Biochemist: The site on this methylated-DNA-protein-cysteine methyltransferase related protein, from Gammaproteobacteria, mixes oily and aromatic side chains with charged ones. How does a nanobody cover the former while accommodating the latter?

The target sequence is: MFTVIGAIPRGKVASYGQVARLAGFPNYARKVGQLLKHLPPESTLPWYRVVNSQRRISFASDSDKFQEQKQRLEAEGVTFSGTNLIAKQCFWE

The starting nanobody is: QVQLVESGGGLVQAGGSLRLSCAASGSITNILMMGWYRQAPGKQRELVAAIFLEESIGYADSVKGRFTLSRDNAKNTVYLQMNSLKPEDTAVYYCNVYKYRDYWGQGTQVTVSS

A model of the two together, with the target as the first chain:
């Protein structure tokens, strides 16, 4: 799972389900989210490149975590429609 | 820093069994994942079995029902019991811990002859 997340290219995103499937654990999408929630701040893992299957950041749009994730993705060239819909061409699949 | 000590690989005939062990030591608090990867010649390294958040165990579909991951709670040691081995299980098996980043063992060869 973490190897798959680390392999997501700059400027691309993957869903929790895609990460789980590529790791060979297709029923573990929720576990991917759980693991990322426990990721310590020292980690350089690109946690922000993982989003939900509806092409949205999972944090509330008025939260600091949402703004941090969105800013990091935009700095990599990821485009949003409106507040929280990631362009389909930015998906790693 | 995390240190991993692996043992238990070898040569076995198809249908046979092996038990791998891996002991983690050093800075081992807050481990997110501990388990086993394998890499066959010419293939990508793949996750075989892992304990996630010290709570739940997951298996790759290709080994489910044949391999069992277990833990000695006192020693941060995991065991991979590999039963009903097939030639396609032939690989180098790596112990892995994820904390801030991946930590890897040196790998142990498992060879299953037909």
């Amino acid at each position: 799972m973490f190897t798959v997340i680390g392999a997501i290219p700059r400027g691309k995103v993957a869903s929790y389900g895609q990460v789980a499937r590529l790791a060979g654990f297709p029923n573990y999408a929720r576990k991917v989210g759980q693991l990322l929630k426990h990721l310590p701040p020292e980690s350089t893992l690109p946690w922000y490149r993982v989003v939900n299957s509806q092409r949205r950041i999972s944090f509330a749009s008025d939260s600091d975590k949402f703004q941090e994730q969105k800013q990091r993705l935009e700095a990599e060239g990821v485009t949003f429609s409106g507040t929280n819909l990631i362009a389909k061409q930015c998906f790693w699949e | 820093q995390v240190q991993l000590v692996e043992s238990g690989g070898g040569l076995v005939q198809a249908g046979g069994s092996l038990r791998l062990s891996c002991a983690a030591s050093g800075s081992i608090t807050n481990i997110l994942m501990m388990g086993w990867y394998r890499q066959a010649p010419g293939k990508q390294r793949e996750l075989v079995a892992a304990i996630f958040l010290e709570e739940s165990i997951g298996y790759a579909d290709s080994v489910k029902g044949r391999f069992t991951l277990s833990r000695d709670n006192a020693k941060n040691t995991v065991y991979l019991q590999m039963n009903s081995l097939k030639p396609e299980d032939t690989a180098v098996y790596y112990c892995n811990v994820y904390k801030y980043r991946d930590y890897w063992g040196q790998g142990t060869q498992v060879t299953v002859s037909s």

Structural biologist: We can follow that one change at a time. All the structures and binding effects here are computed, and none is measured. Each step is compared with the parent sequence, meaning the best design so far. Numbering is sequential along each chain and follows no antibody scheme.

Biochemist: What does M34->R do in the binder's CDR1?

Structural biologist: It ranks better and enters the parent sequence. Neither methionine nor arginine makes a lasting contact with the target, so the interface does not explain the gain.

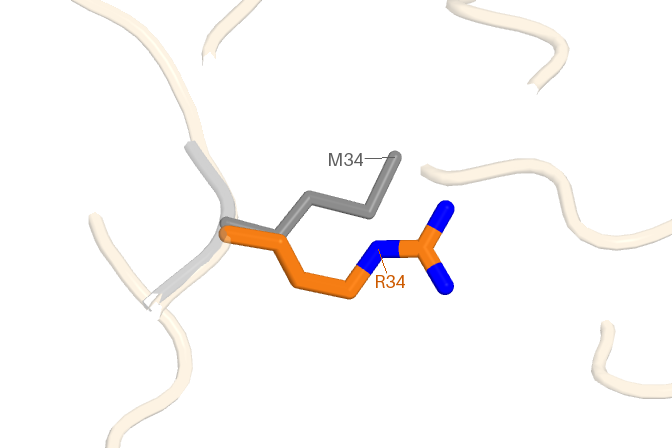
M34->R, with the old side chain gray and the new one orange; target residues, blue in the close-ups, are too distant to appear here. Only one of the repeated predictions is pictured each time, with dashes for its possible hydrogen bonds; some don't hold up in repeat predictions, and the text doesn't count them.

Biochemist: And F52->Y, in CDR2?

Structural biologist: That is predicted to impair binding severely. The phenylalanine sits among target M1, F25, Y28, K31 and L35, whereas the tyrosine variant cannot be placed reliably on the target. I infer that this largely nonpolar pocket has no room or partner for the added hydroxyl.

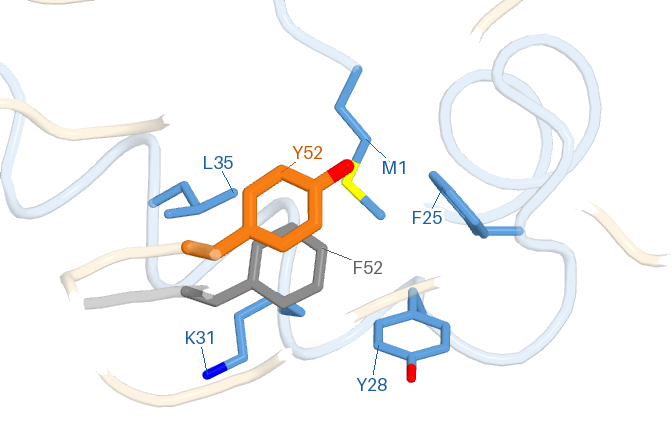
F52->Y with target M1, F25, Y28, K31 and L35.

Biochemist: How does Y100->K fare in CDR3?

Structural biologist: It ranks worse. Tyrosine lies against target loop residues P40, E42 and S43, with a backbone hydrogen bond to S43. Lysine keeps P40 and forms a salt bridge with E42, but loses S43. An exposed ion pair may be too little compensation.

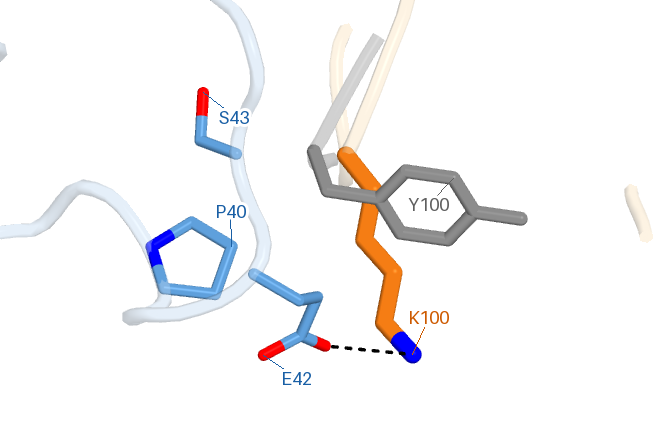
Y100->K beside target P40, E42 and S43.

Biochemist: What about a larger side chain in CDR2, L53->W?

Structural biologist: It is computed to be unfavorable. Leucine rests on target helix residues Q34, L35 and H38. Tryptophan keeps these and reaches target K31, which also gains a salt bridge with binder E54. However, binder F52 loses contact with target F25, so the extra bulk may disturb the neighboring fit.

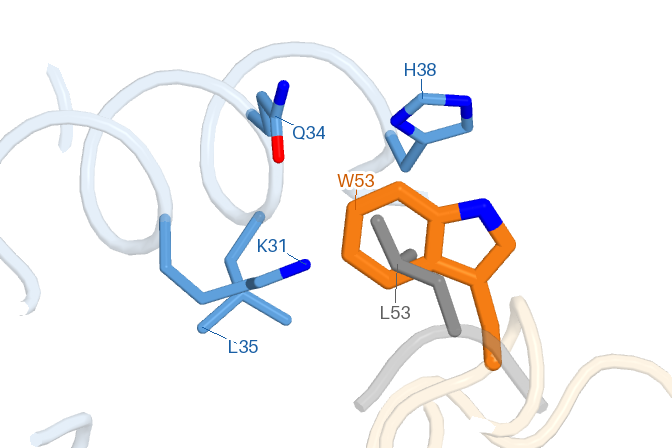
L53->W with target K31, Q34, L35 and H38.

Biochemist: G58->F gives a CDR2 glycine a side chain. What follows?

Structural biologist: The variant is expected to be a much weaker binder. Glycine only grazes target F25 and Y28, and with phenylalanine no dependable binding arrangement emerges. The ring probably lacks space, though the backbone might also need glycine's flexibility.

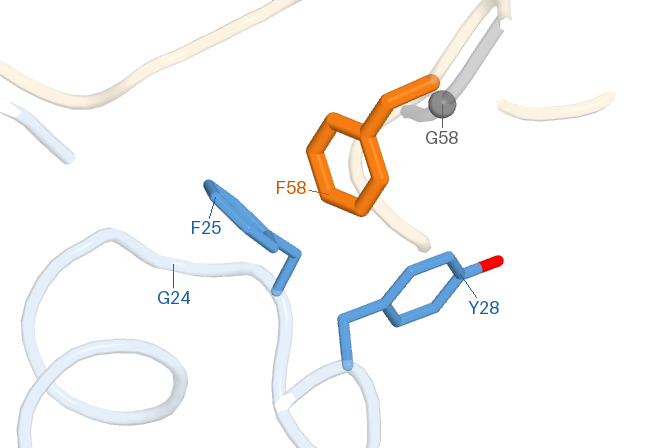
G58->F near target G24, F25 and Y28.

Biochemist: And S56->A, in the same loop?

Structural biologist: It is predicted to be strongly deleterious. Serine hydrogen-bonds to target K31, while alanine makes only glancing contact. Since the change removes just the hydroxyl, that bond appears to matter a great deal.

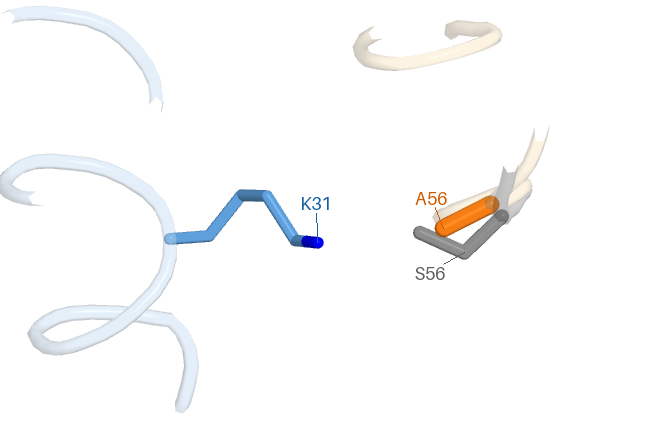
S56->A beside target K31.

Biochemist: What happens with Y98->W in CDR3?

Structural biologist: It ranks far worse. Tyrosine leans against target F2, but the tryptophan complex is too uncertain to read contacts from. The larger ring system or the missing hydroxyl could be responsible.

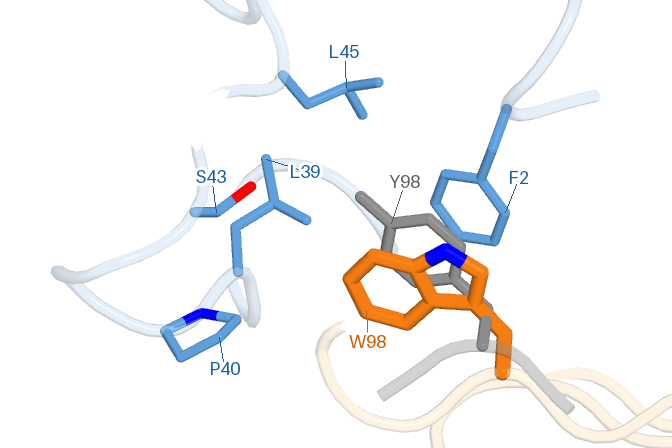
Y98->W with target F2, L39, P40, S43 and L45.

Biochemist: Suppose a CDR3 side chain goes altogether, with Y100->G?

Structural biologist: That is predicted to impair binding. Glycine merely brushes target P40, giving up tyrosine's contacts with E42 and S43. As with lysine, the backbone hydrogen bond to S43 disappears, suggesting that the side chain influences how the main chain sits.

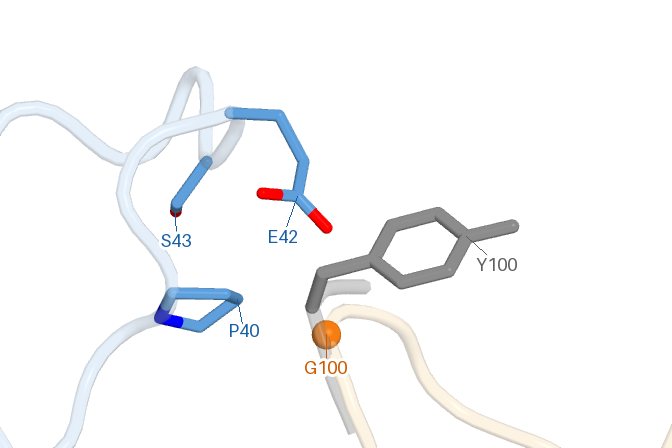
Y100->G beside target P40, E42 and S43.

Biochemist: How about I57->V in CDR2?

Structural biologist: This step is predicted to be neutral, and the parent sequence keeps isoleucine. Both residues only skim target Y28, so the lost carbon probably contributes little to the interface.

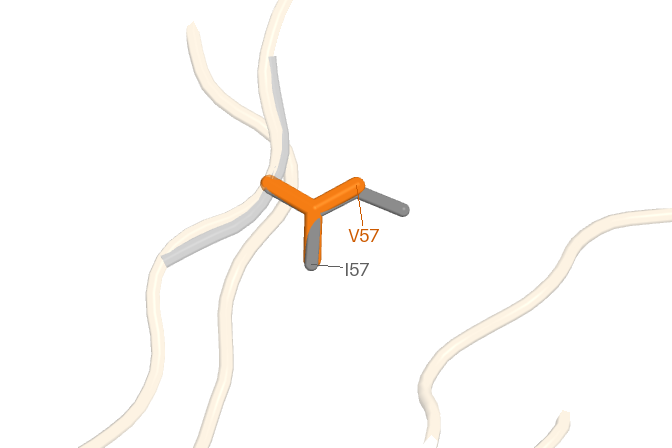
I57->V, with no target residue near enough to be drawn.

Biochemist: What does L53->H do in that loop?

Structural biologist: It is computed to be highly unfavorable. Leucine's fit against target Q34, L35 and H38 gives way to an uncertain placement of the binder. Taken with tryptophan, this suggests that the helix suits a moderate aliphatic side chain better than a bulky or polar ring.

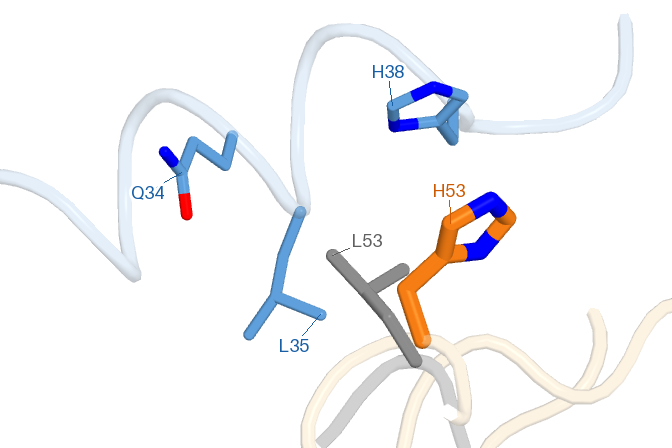
L53->H with target Q34, L35 and H38.

Biochemist: Over in CDR1, what about L32->Y?

Structural biologist: A much weaker binder is expected. Leucine nestles among target F2, L35, H38 and L39, while tyrosine yields no trustworthy complex. That mostly hydrophobic hollow may not accept a longer, rigid side chain.

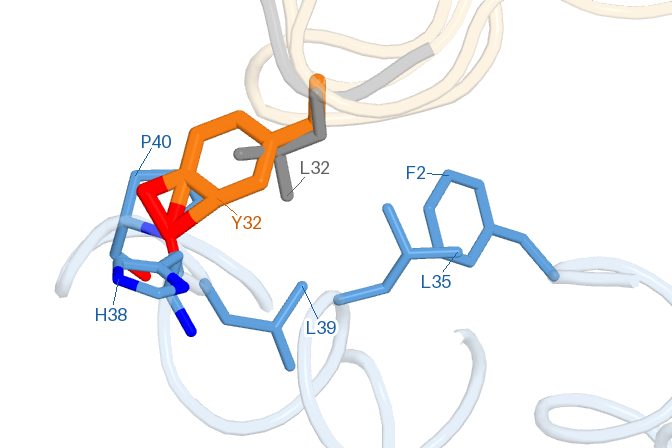
L32->Y with target F2, L35, H38, L39 and P40.

Biochemist: And L32->P at the same position?

Structural biologist: It ranks far worse, again without a reliable placement. Proline probably cannot fill leucine's space between target F2 and L39, and its ring may also distort the CDR1 backbone.

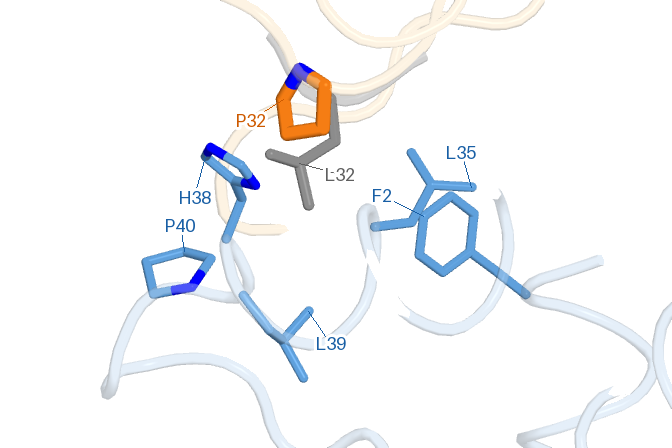
L32->P laid onto the earlier design's pose, with target F2, L35, H38, L39 and P40.

Biochemist: What comes of Y59->W in CDR2?

Structural biologist: It is predicted to be deleterious. Tyrosine lightly touches target F25 and Y28, and tryptophan retains only the faint F25 contact. Such marginal contacts do not really explain the result.

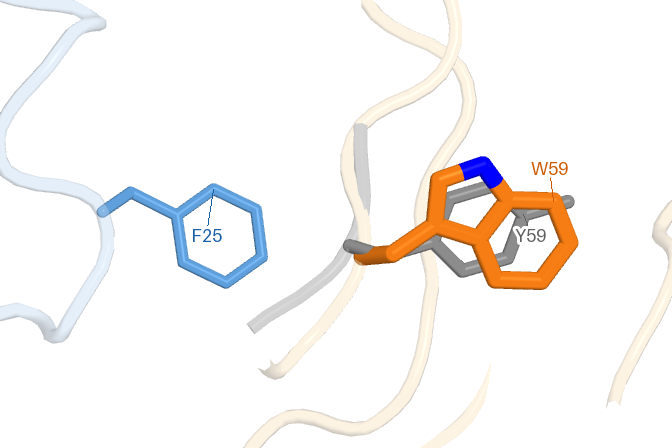
Y59->W near target F25.

Biochemist: F52->I exchanges an aromatic side chain for an aliphatic one. How does it compare?

Structural biologist: It ranks far worse. Isoleucine still meets target F25, Y28, K31 and L35, but loses M1. Elsewhere, binder A50 gains contact with target F25, and binder Y100 stops resting against target S43. Considering tyrosine too, I infer that the pocket needs phenylalanine's shape as well as its nonpolar character.

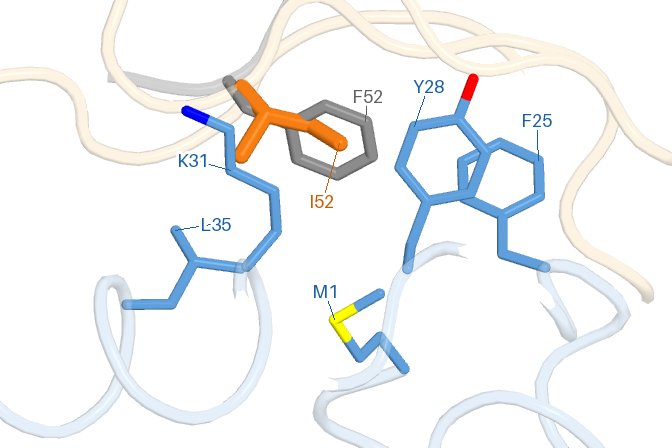
F52->I with target M1, F25, Y28, K31 and L35.

Biochemist: What about an acid in CDR3, Y100->D?

Structural biologist: That is predicted to improve binding, and it joins R34 in the parent sequence. Aspartate gives up tyrosine's packing and sits near the like charge of target E42, which would ordinarily be a cost. It does preserve the backbone hydrogen bond to target S43, which may separate it from lysine and glycine. The contacts do not explain why it surpasses tyrosine.

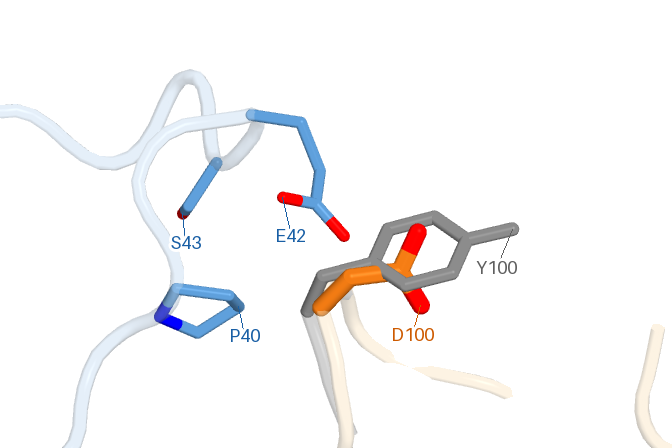
Y100->D beside target P40, E42 and S43.

Biochemist: And M33->Q in CDR1?

Structural biologist: It is predicted to be beneficial and is carried forward. Methionine lies against target M1 and F2. Glutamine keeps the F2 contact and hydrogen-bonds to the M1 backbone, so a side chain of similar length now satisfies a polar group. Binder D61 also gains a main-chain hydrogen bond with target G24 and contact with P26. Either region could contribute to the gain.

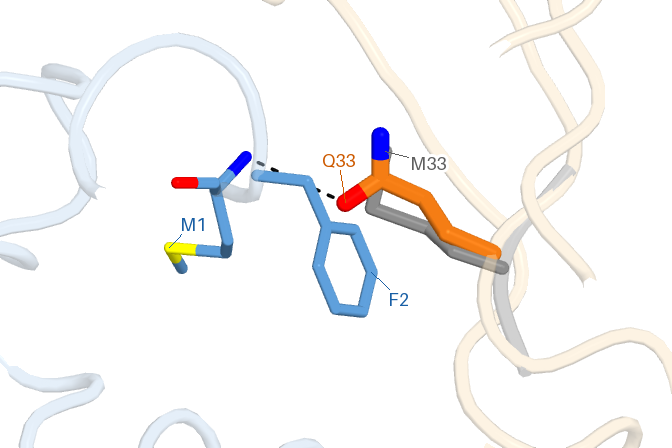
M33->Q with target M1 and F2.

Biochemist: Next door, how does L32->F fare?

Structural biologist: It is computed to be strongly unfavorable. In this parent sequence leucine contacts target F2, H38 and L39, and with phenylalanine the binder has no well-defined position. Tyrosine's hydroxyl therefore seems unlikely to be the whole problem, and all three replacements point to a need for leucine's shape.

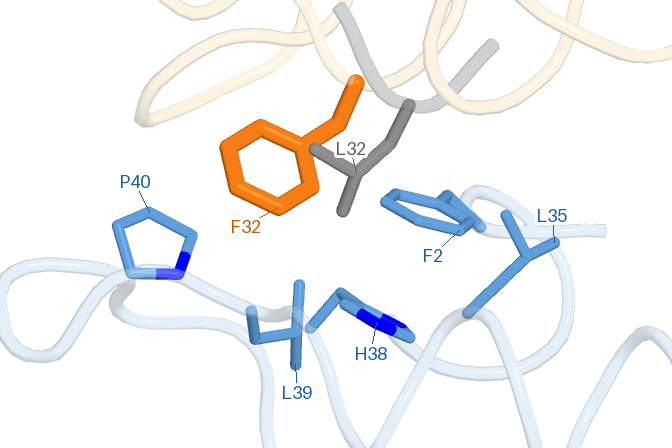
L32->F with target F2, L35, H38, L39 and P40.

Biochemist: Which design is best overall?

Structural biologist: The one carrying M33->Q/M34->R/Y100->D, which ranks far better than the start and has a confidently predicted interface.

Its sequence is: QVQLVESGGGLVQAGGSLRLSCAASGSITNILQRGWYRQAPGKQRELVAAIFLEESIGYADSVKGRFTLSRDNAKNTVYLQMNSLKPEDTAVYYCNVYKDRDYWGQGTQVTVSS

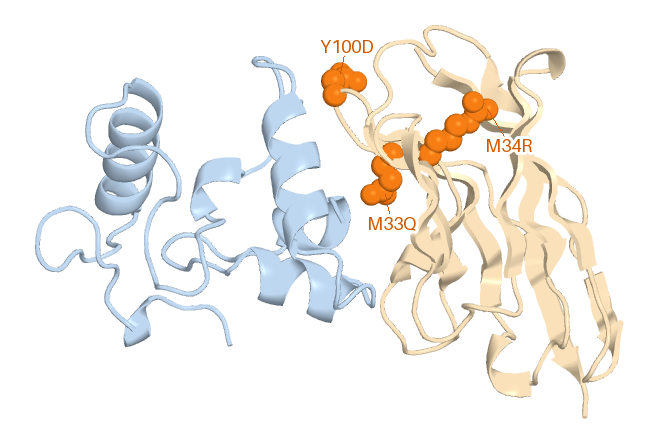
The whole final complex, with the target pale blue, the binder pale orange and the side chains that differ from the start as orange spheres.

Biochemist: So what does this target want from a binder?

Structural biologist: The predictions favor a closely fitted hydrophobic center: leucine at binder position 32 against target F2, H38 and L39, phenylalanine at 52 among M1, F25, Y28, K31 and L35, and leucine at 53 on the helix. Binder Y98 adds packing with target F2 and L39 and a hydrogen bond to S43.

Around that center, they favor hydrogen bonds from binder S56 to target K31 and from binder Q33 to the target M1 backbone. The framework takes part too, with Y37 and W104 at the target's N-terminal end, and L47, A60 and D61 along its G24 to P26 loop. Arginine at 34 and aspartate at 100 are preferred, though neither shows a steady target contact in the final complex.

They disfavor rings in place of either leucine, tyrosine or isoleucine at 52, bulk at 58, tryptophan at 59 or 98, lysine or glycine at 100, and losing the hydroxyl at 56. Where a new salt bridge comes at the expense of existing contacts, they favor keeping the existing fit.